# Design review: a heavy- and light-chain Fv against the ribonuclease VapC from Acidimicrobiia

Target, VapC (possibly one domain of the full protein): MNTVLADGNLLVALVVSEHVHHMEASKWFESSDTRLATCPITEGTLLRFLIREGQTADQALGVLNAIRSQEWHEFWPDELAYDQSMLKGVIGHRQVTDAYLVALARNRNGQLATFDRGLHLLHGEPVIWLKG

Starting binder, an antibody Fv with heavy and light chains: VH: QVQLVESGGGVVQPGRSLRLSCAASGFSSKNPASHWVRQAPGKGLEWVAVMKNMSGKTDYVDSVKGRFTISRDNSKNTLYLQMNRLRAEDTAVYYCARFRGGTLAEIVRNYGYAMDVWGQGTTVTVSS VL: DIQMTQSPSSLSASVGDRVTITCRASQGISKYLGWYQQKPGKAPKRLIYAASNLDSGVPSRFSGSGSGTEFTLTISSVQPEDFVTYYCLQYYSTRQTFGGGTKVEIK

Backbone model:
């Protein structure tokens, strides 16, 4: 079964019903028969978002625990160091984290899902672009 | 949209076997589990069994363990309940039930998967 | 297994009355509790999930409250169609458990 890492923005869109992309993210999630991965970077993005919106740390961790308990969930540790091949084609500071996530997906023989067309164009095949 | 239809009920003697079917349609690939629930005449609801849809892992109420087996045929979208060594106390209407499915937001908000889609039930009568 | 104690087992009410039904769990179940309505000869219908969230299409006279071990279903002004049976369900554990049911009867 193929496993797809959701980038931080997609993960937030999936969890938060008021998110502008929630409907598009949810249609993709429900129609997919793949596993969904999270990693410390994307989980951290979700936690920061939820706490900024007013949740306590316990409430935000409860959301993560609900995700982690699902049969389709897979946890991917941030086990790679940055190197030259990972940063190939990166020209802006905003691209660094995304390049890491792409590398993590490649290392797992999986994919990265994102709303970012530019990420798809830069890195190719392991990136799934969700039109939104 | 989503639908569950039970079949296979009937009248049988104690000690005999019966297989119930539940045909499912319209459910998401993320739908987590399929349940059997029964209701004896004039009595309350009793949860009987579950199969987790991804893993195929099962669990049962103690009174039916070793006698009832839940299985499935994914090519027909059909769940089965094989009921062996039937007893008078197994006389009931049998329902299959699932959570409709949902978004990740709904899964988090629901604290999991409370059943909300039910079939109309099939009646099993065990009498000598 | 988690035992669910539902009370009362039956009650009588007049149209317009406030009706309260309780469930107690033998251990903490957080908010993993559903309330179900069952009309004679019909499959159960879920009214409330996660202790307090109303399902779509359920009249606003129904409400749920509670967390942990004690839970309440309230009908603020009972209507003729509400004189049926109600069940709670814990879905905290894989092995789920219904309460014994409450039959609401017309006085």
């Amino acid at each position: 079964m193929n496993t797809v890492l959701a980038d931080g923005n997609l993960l937030v869109a999936l969890v938060v019903s008021e998110h502008v992309h929630h409907m598009e993210a949810s249609k993709w999630f429900e129609s997919s028969d793949t596993r969904l991965a999270t990693c410390p970077i994307t989980e951290g993005t979700l936690l920061r978002f939820l706490i900024r919106e007013g949740q306590t740390a316990d409430q935000a961790l409860g959301v993560l625990n609900a995700i982690r308990s699902q049969e389709w969930h897979e946890f991917w540790p941030d086990e790679l160091a940055y190197d030259q091949s990972m940063l190939k084609g990166v020209i802006g500071h905003r691209q660094v984290t995304d390049a890491y996530l792409v590398a993590l997906a490649r290392n797992r023989n999986g994919q990265l899902a994102t709303f970012d067309r530019g990420l798809h164009l830069l890195h190719g095949e392991p990136v799934i672009w969700l039109k939104g | 949209q989503v639908q569950l239809v039970e079949s296979g009920g009937g009248v049988v003697q104690p000690g005999r076997s019966l297989r119930l079917s539940c045909a499912a349609s319209g459910f998401s690939s993320k739908n987590p589990a399929s349940h059997w629930v029964r209701q004896a005449p004039g009595k309350g609801l009793e949860w009987v069994a579950v199969m987790k849809n991804m893993s195929g892992k099962t669990d049962y109420v103690d009174s039916v363990k070793g006698r009832f087996t839940i299985s499935r045929d994914n090519s027909k979208n059909t769940l089965y309940l094989q009921m062996n060594r039937l007893r008078a106390e197994d006389t009931a209407v049998y329902y299959c039930a699932r959570f409709r499915g949902g978004t990740l937001a709904e899964i988090v908000r629901n604290y999991g998967y409370a059943m909300d889609v039910w079939g109309q039930g099939t009646t099993v009568t065990v009498s000598s | 297994d988690i035992q669910m104690t539902q009370s009362p087992s039956s009650l009588s009410a007049s149209v317009g009355d406030r009706v309260t039904i309780t469930c107690r769990a033998s251990q903490g179940i957080s908010k993993y509790l559903g309330w179900y309505q069952q009309k004679p000869g019909k499959a159960p219908k879920r009214l409330i999930y996660a202790a307090s969230n109303l399902d779509s299409g359920v009249p606003s006279r129904f409400s749920g409250s509670g967390s942990g071990t004690e839970f309440t279903l309230t009908i603020s002004s009972v209507q003729p169609e509400d004189f049926v049976t109600y069940y709670c369900l814990q879905y905290y554990s894989t092995r789920q458990t219904f309460g014994g049911g409450t039959k609401v009867e017309i006085k």

Residues are numbered sequentially along each chain as shown, not by an antibody scheme. Structures and binding effects alike are computed here; nothing has been measured in the laboratory.

VapC is the toxin half of a bacterial toxin-antitoxin pair. The site combines a greasy patch with a polar, partly acidic rim. Target L14, V15, V63, A66 and I67 lie on helices and form the greasy part, with the aromatic rings of F29 and W72 nearby. Around them sit target E30, S32, D33, T34, R35, Q70 and E71.

In the starting model, the heavy chain makes all the steady contacts. In CDR-H1, the S28 and S29 side chains hydrogen-bond to the target backbone at E30 and S32, while the K30 side chain reaches backbone at F29, S32 and T34 and lies against F29 and W72. In CDR-H2, K52 and M54 rest against E71, M54 also covers W72, and S55 hydrogen-bonds to E71. In CDR-H3, L104 fills the space between L14, V15, I67 and W72, A105 pairs backbone to backbone with L14, and V108 meets V63. Heavy-chain E106 sits near target E30, an unhelpful pairing of like charges. This design is the first incumbent.

1. The first variant carries two heavy-chain mutations, M to R at position 54 and G to L at position 102. M54 lies against target E71 and W72; G102, in CDR-H3, only grazes F29 and E30. The pair is predicted to be strongly damaging, and the incumbent stays. The model finds no reliable placement for the variant, so there are no new contacts to interpret. Leucine's added bulk at a close-fitting glycine may contribute, but the two mutations cannot be separated.

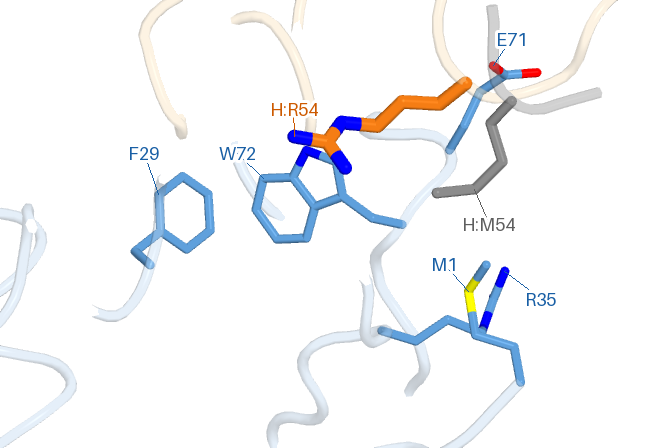
Heavy-chain M54R, with the old side chain gray, the new one orange and target residues M1, F29, R35, E71 and W72 blue, laid onto the incumbent's pose. Here and below, any dashes link polar atoms that lie close in one sampled model; the text goes by what most predictions agree on, which may be fewer bonds.

2. Three heavy-chain mutations come next: S to Y at position 29, K to W at position 30 and L to R at position 104. S29 bonds to the S32 backbone and touches D33, K30 holds its three backbone partners, and L104 sits in the greasy patch. This variant is a far poorer predicted binder and is dropped. Again its placement is unreliable. A plausible reason is that arginine brings charge into a greasy space while tryptophan gives up lysine's charge, though no single mutation can be blamed.

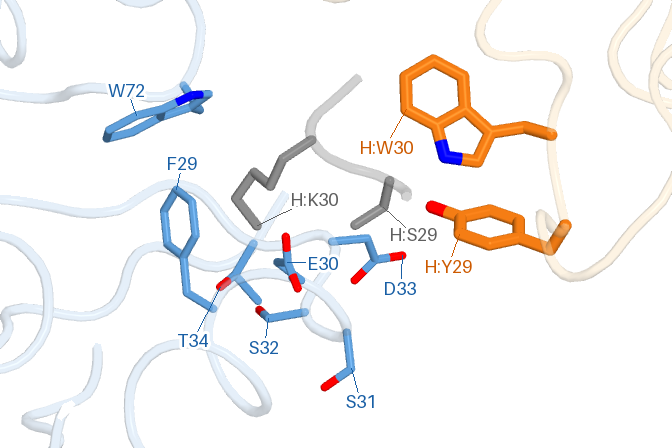
Heavy-chain K30W and S29Y near target F29, E30, S31, S32, D33, T34 and W72, laid onto the incumbent's pose.

3. Here a single heavy-chain mutation, L to P at position 104, tests the residue nestled among target L14, V15, I67 and W72. The variant is a poorer predicted binder, so leucine remains. Proline still meets L14, V15 and W72 and adds F29, but loses I67. Neighboring heavy-chain T103 also gives up its contact with S26 and its backbone hydrogen bond to E30. Proline's smaller, more rigid side chain probably fills the patch less well.

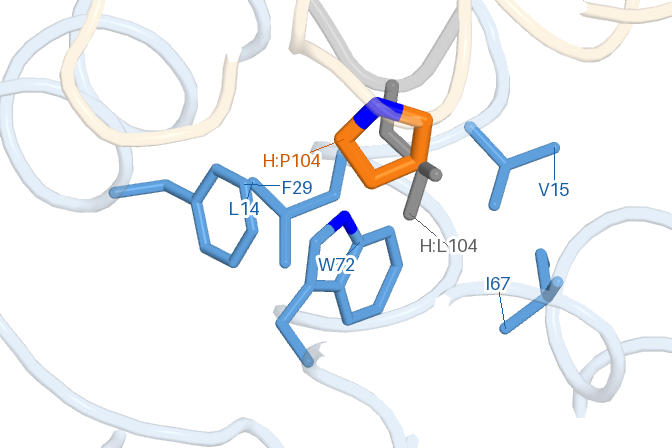
Heavy-chain L104P beside target L14, V15, F29, I67 and W72.

4. Another single mutation, M to W at heavy-chain position 54, replaces the side chain resting on target E71 and W72. It is predicted to be advantageous, and the variant becomes the incumbent. Tryptophan keeps both contacts and extends to D33, T34 and R35, although heavy-chain Y113 loses its hydrogen bond and contact with Q70. The likely gain is the broad aromatic surface, which covers more of the target than methionine does.

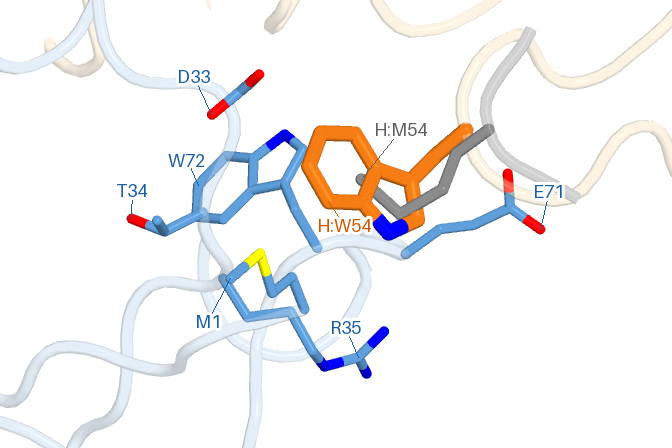
Heavy-chain M54W with target M1, D33, T34, R35, E71 and W72.

5. This variant combines heavy-chain S to K at position 29 and G to S at position 102 with light-chain T to S at position 94. In the incumbent, the S29 side chain bonds to the backbone of E30 and S32, G102 skims F29 and E30, and light-chain T94 has no steady target contact. Together the mutations are predicted to be tolerated, with about the same result, and the incumbent is kept. K29 now pairs through its backbone with E30 and touches S32 and D33; S102 hydrogen-bonds to E30, while T103 loses its backbone bond there. Gains and losses may simply offset each other.

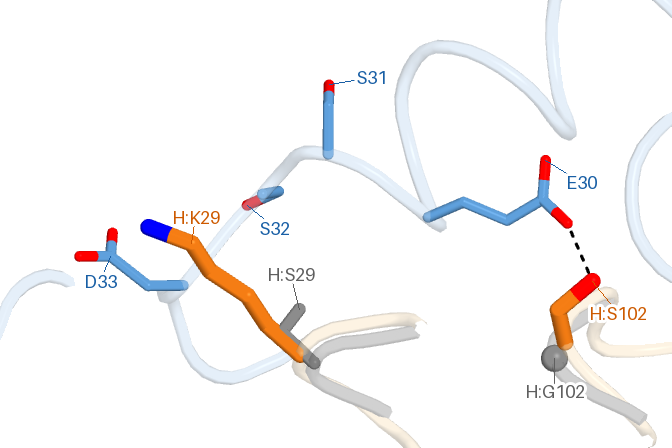
Heavy-chain S29K and G102S near target E30, S31, S32 and D33.

6. Heavy-chain G to S at position 102 and light-chain T to S at position 94 return, now with heavy-chain Y to G at position 111. Neither Y111 nor light-chain T94 steadily touches the target, and G102 is only near F29 and E30. This is a better predicted binder than the incumbent and replaces it. S102 again hydrogen-bonds to E30, and the K30 backbone gains a bond to W72, while S28 and S29 lose contacts with E30 and W54 leaves D33. A small polar side chain suits the acidic E30, but the combination does not show which mutation helps.

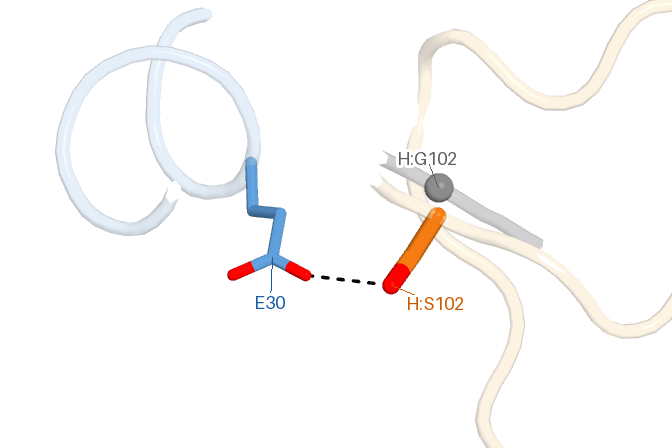
Heavy-chain G102S beside target E30.

7. The mutations are heavy-chain S to N at position 28 and S to Y at position 55, plus light-chain Y to W at position 32. S28 lies close to E30, S55 bonds to E71 through both side chain and backbone, and light-chain Y32 has no steady contact. The variant is predicted to bind much less well and is set aside. N28 does settle against E30, but Y55 keeps no steady target contact and K30 loses its backbone bond to W72. Tyrosine's bulk probably does not fit where the small serine sits, though the other changes may matter too.

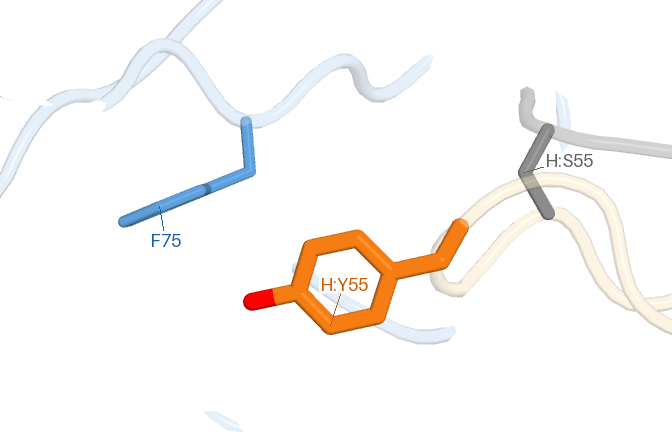
Heavy-chain S55Y near target F75, with the old binder laid onto the variant's pose.

8. All three mutations are in the heavy chain: P to V at position 32, S to G at position 102 and A to V at position 105. P32 is just within reach of Q70, S102 bonds to E30, and A105 pairs with the L14 backbone while touching V15. The outcome is predicted to be severely damaging, and the incumbent holds. No dependable placement emerges. Glycine at position 102 was present in earlier incumbents, so suspicion leans toward the other two positions, where valine's different shape may fit badly.

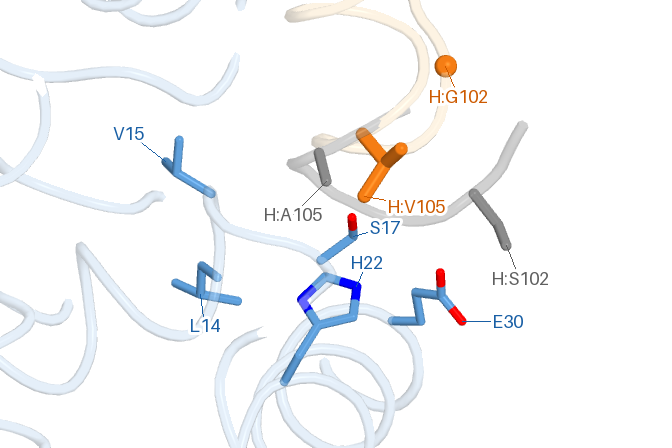
Heavy-chain A105V and S102G with target L14, V15, S17, H22 and E30.

9. A lone S to L mutation at heavy-chain position 29 replaces a side chain that hydrogen-bonds to the S32 backbone and to D33. The model expects a large loss of binding, and serine stays. The variant has no trustworthy pose. Because nothing else changes, the effect belongs to this mutation: leucine cannot make serine's hydrogen bonds, and a greasy side chain is probably a poor match for this polar stretch.

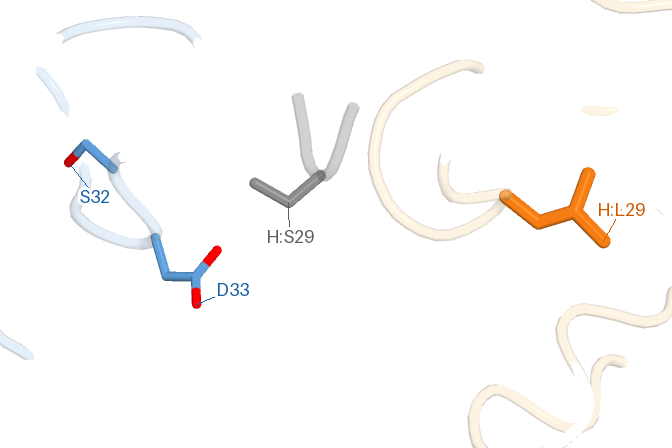
Heavy-chain S29L near target S32 and D33, laid onto the incumbent's pose.

10. Two heavy-chain mutations are paired, P to L at position 32 and V to Y at position 108. P32 lies near Q70, and V108 is tucked against V63, A66 and I67. This is a much poorer predicted binder, and the incumbent remains. L32 gains W72, but Y108 meets only V15 and V63. Backbone bonds from K30 to W72 and from S55 to E71 also vanish. The larger, more polar tyrosine may suit the greasy patch less well than valine, although P32L could share the cost.

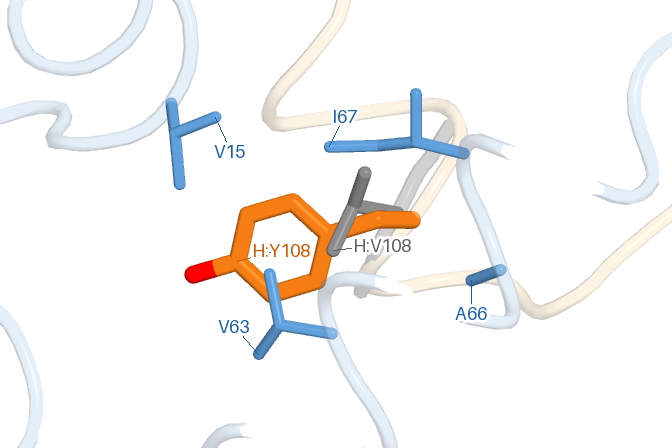
Heavy-chain V108Y with target V15, V63, A66 and I67.

11. Heavy-chain F to L at position 99 joins light-chain Q to N at position 96. Neither original residue steadily touches the target. The variant is predicted to be advantageous and becomes the new incumbent. The replacements make no steady contacts either. Elsewhere, S28 regains E30 and the K30 side chain bonds to S32, while S102 loses its hydrogen bond and close contact with E30. These mixed shifts do not explain the gain, nor do they show which mutation matters.

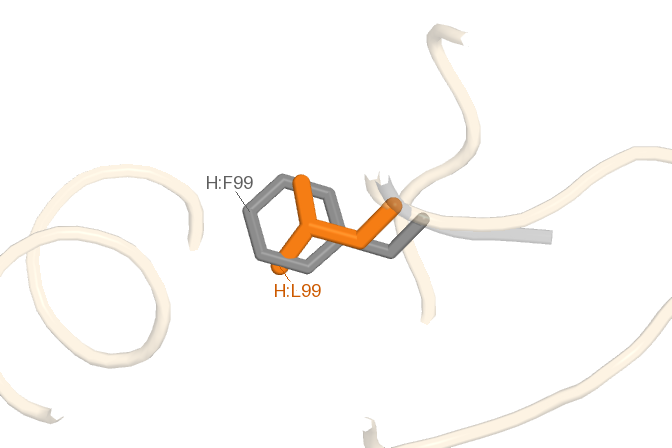
Heavy-chain F99L, with no target residue close enough to be drawn.

12. In CDR-H2, K to H at position 52 is combined with W to D at position 54. K52 rests on E71; W54 spans T34, R35, E71 and W72. Predicted binding falls sharply, and neither mutation is carried forward. H52 still meets E71. D54 forms a salt bridge with R35, but it loses T34 and W72 and places a negative charge near E71. That repulsion and the lost aromatic surface plausibly outweigh the salt bridge.

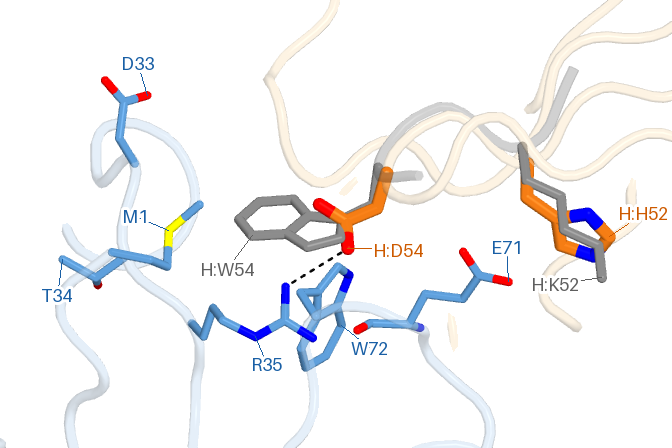
Heavy-chain W54D and K52H near target M1, D33, T34, R35, E71 and W72.

13. The next heavy-chain variant has K to Y at position 30, S to E at position 102 and A to Y at position 105. K30 is the busiest CDR-H1 contact, S102 sits at the edge of F29 and E30, and A105 pairs with L14 and touches V15. The set is predicted to be highly damaging, leaving the incumbent in place. Y30 keeps F29 and W72 but only one backbone partner, T34. Y105 reaches V15, S17 and H22 without the L14 pairing, and E102 stays near E30. Losing lysine's charge while adding a negative one beside E30 is a likely handicap.

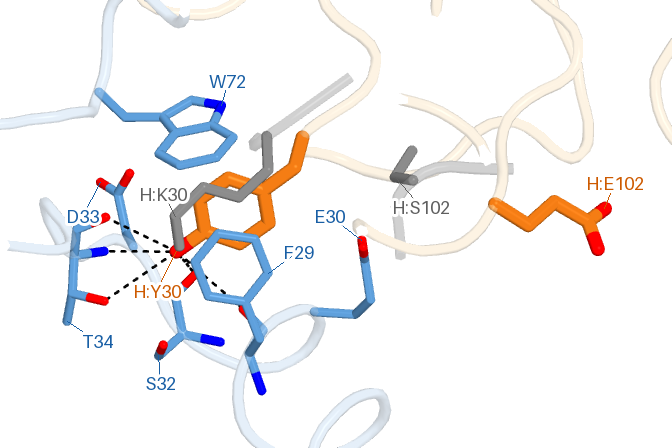
Heavy-chain K30Y and S102E with target F29, E30, S32, D33, T34 and W72.

14. Heavy-chain S to D at position 28 is joined by S to L at position 102. S28 touches E30, and S102 is a marginal neighbor of F29 and E30. The result is a far poorer predicted binder, and the incumbent is unchanged. D28 has no steady target contact, and L102 remains marginal. S29 switches from D33 to the E30 backbone, while K30 loses its backbone bond to W72. Repulsion between D28 and E30 is a reasonable inference, but leucine's share is unknown.

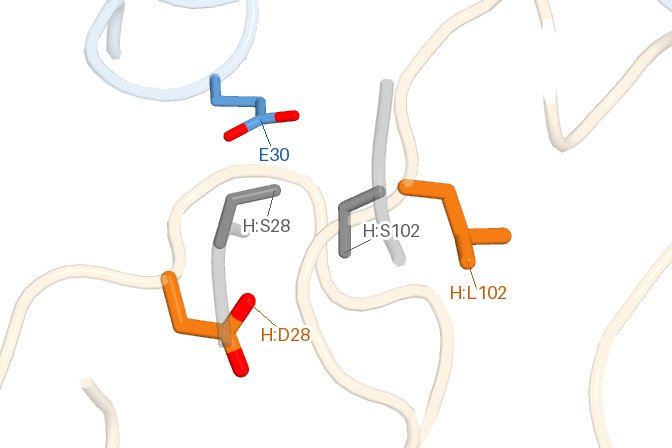
Heavy-chain S102L and S28D beside target E30.

15. Three heavy-chain mutations alter the same stretch of the interface: S to Y at position 29, K to D at position 30 and W to R at position 54. S29 bonds to D33, K30 anchors several backbone positions, and W54 covers T34, R35, E71 and W72. The model predicts severe damage, so the incumbent stands. R54 takes over K30's former bonds to the F29, S32 and T34 backbone, and K52 forms a salt bridge with E71. Yet Y29 has only a marginal contact with E30, and D30 sits near that same acid. Like-charge repulsion and the missing tryptophan surface are plausible causes.

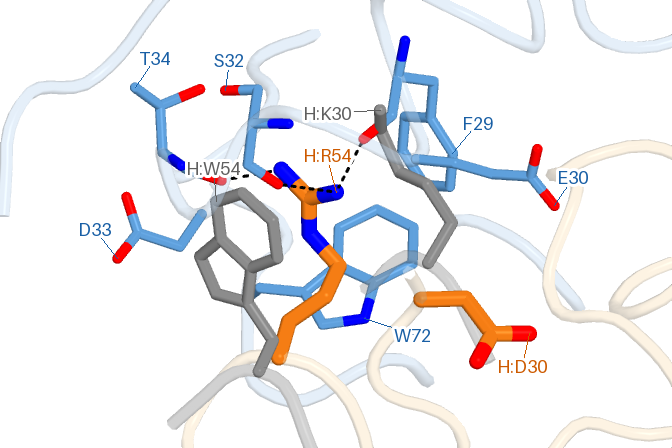
Heavy-chain W54R and K30D near target F29, E30, S32, D33, T34 and W72, with the old binder laid onto the variant's pose.

The overall best is therefore the variant from paragraph 11, predicted to be a far better binder than the starting design. It carries heavy-chain M54W, F99L, G102S and Y111G, with light-chain T94S and Q96N.

Final binder, heavy and light chains: VH: QVQLVESGGGVVQPGRSLRLSCAASGFSSKNPASHWVRQAPGKGLEWVAVMKNWSGKTDYVDSVKGRFTISRDNSKNTLYLQMNRLRAEDTAVYYCARLRGSTLAEIVRNGGYAMDVWGQGTTVTVSS VL: DIQMTQSPSSLSASVGDRVTITCRASQGISKYLGWYQQKPGKAPKRLIYAASNLDSGVPSRFSGSGSGTEFTLTISSVQPEDFVTYYCLQYYSSRNTFGGGTKVEIK

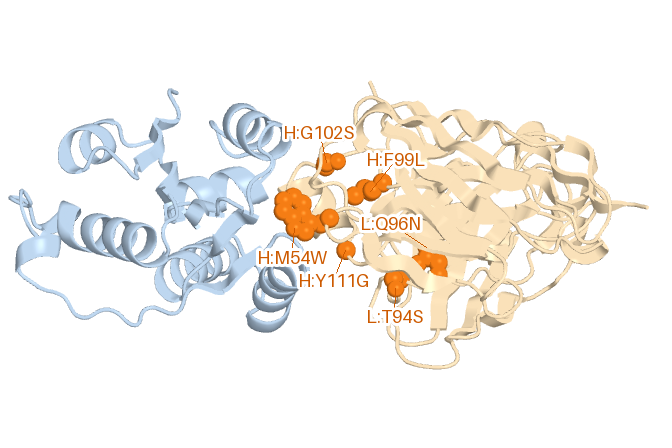
The whole final complex, with the target pale blue, the binder pale orange and the side chains that differ from the start shown as orange spheres.

**What this target wants from a binder**

The predictions favor a heavy-chain interface with a broad aromatic at position 54, where tryptophan's benefit is isolated, and a leucine at position 104, where proline alone does worse. Position 29 favors a small polar serine: leucine alone is strongly damaging, while lysine is tolerated in company. K30 is worth keeping for its long, positive side chain and many partners; tryptophan, tyrosine and aspartate there all appear in failing combinations.

Other preferences are less certain because mutations came together. They point to keeping small residues at S28, S55 and A105, compact V108 against the greasy helices, and P32 unchanged. Position 102 accepts glycine or serine, whereas leucine and glutamate occur only in poor variants. Extra negative charge near target E30 or E71 is best avoided, as is charge in the greasy patch at position 104. Finally, heavy-chain positions 99 and 111 and light-chain positions 94 and 96 change in improved variants without touching the target, so their individual value remains open.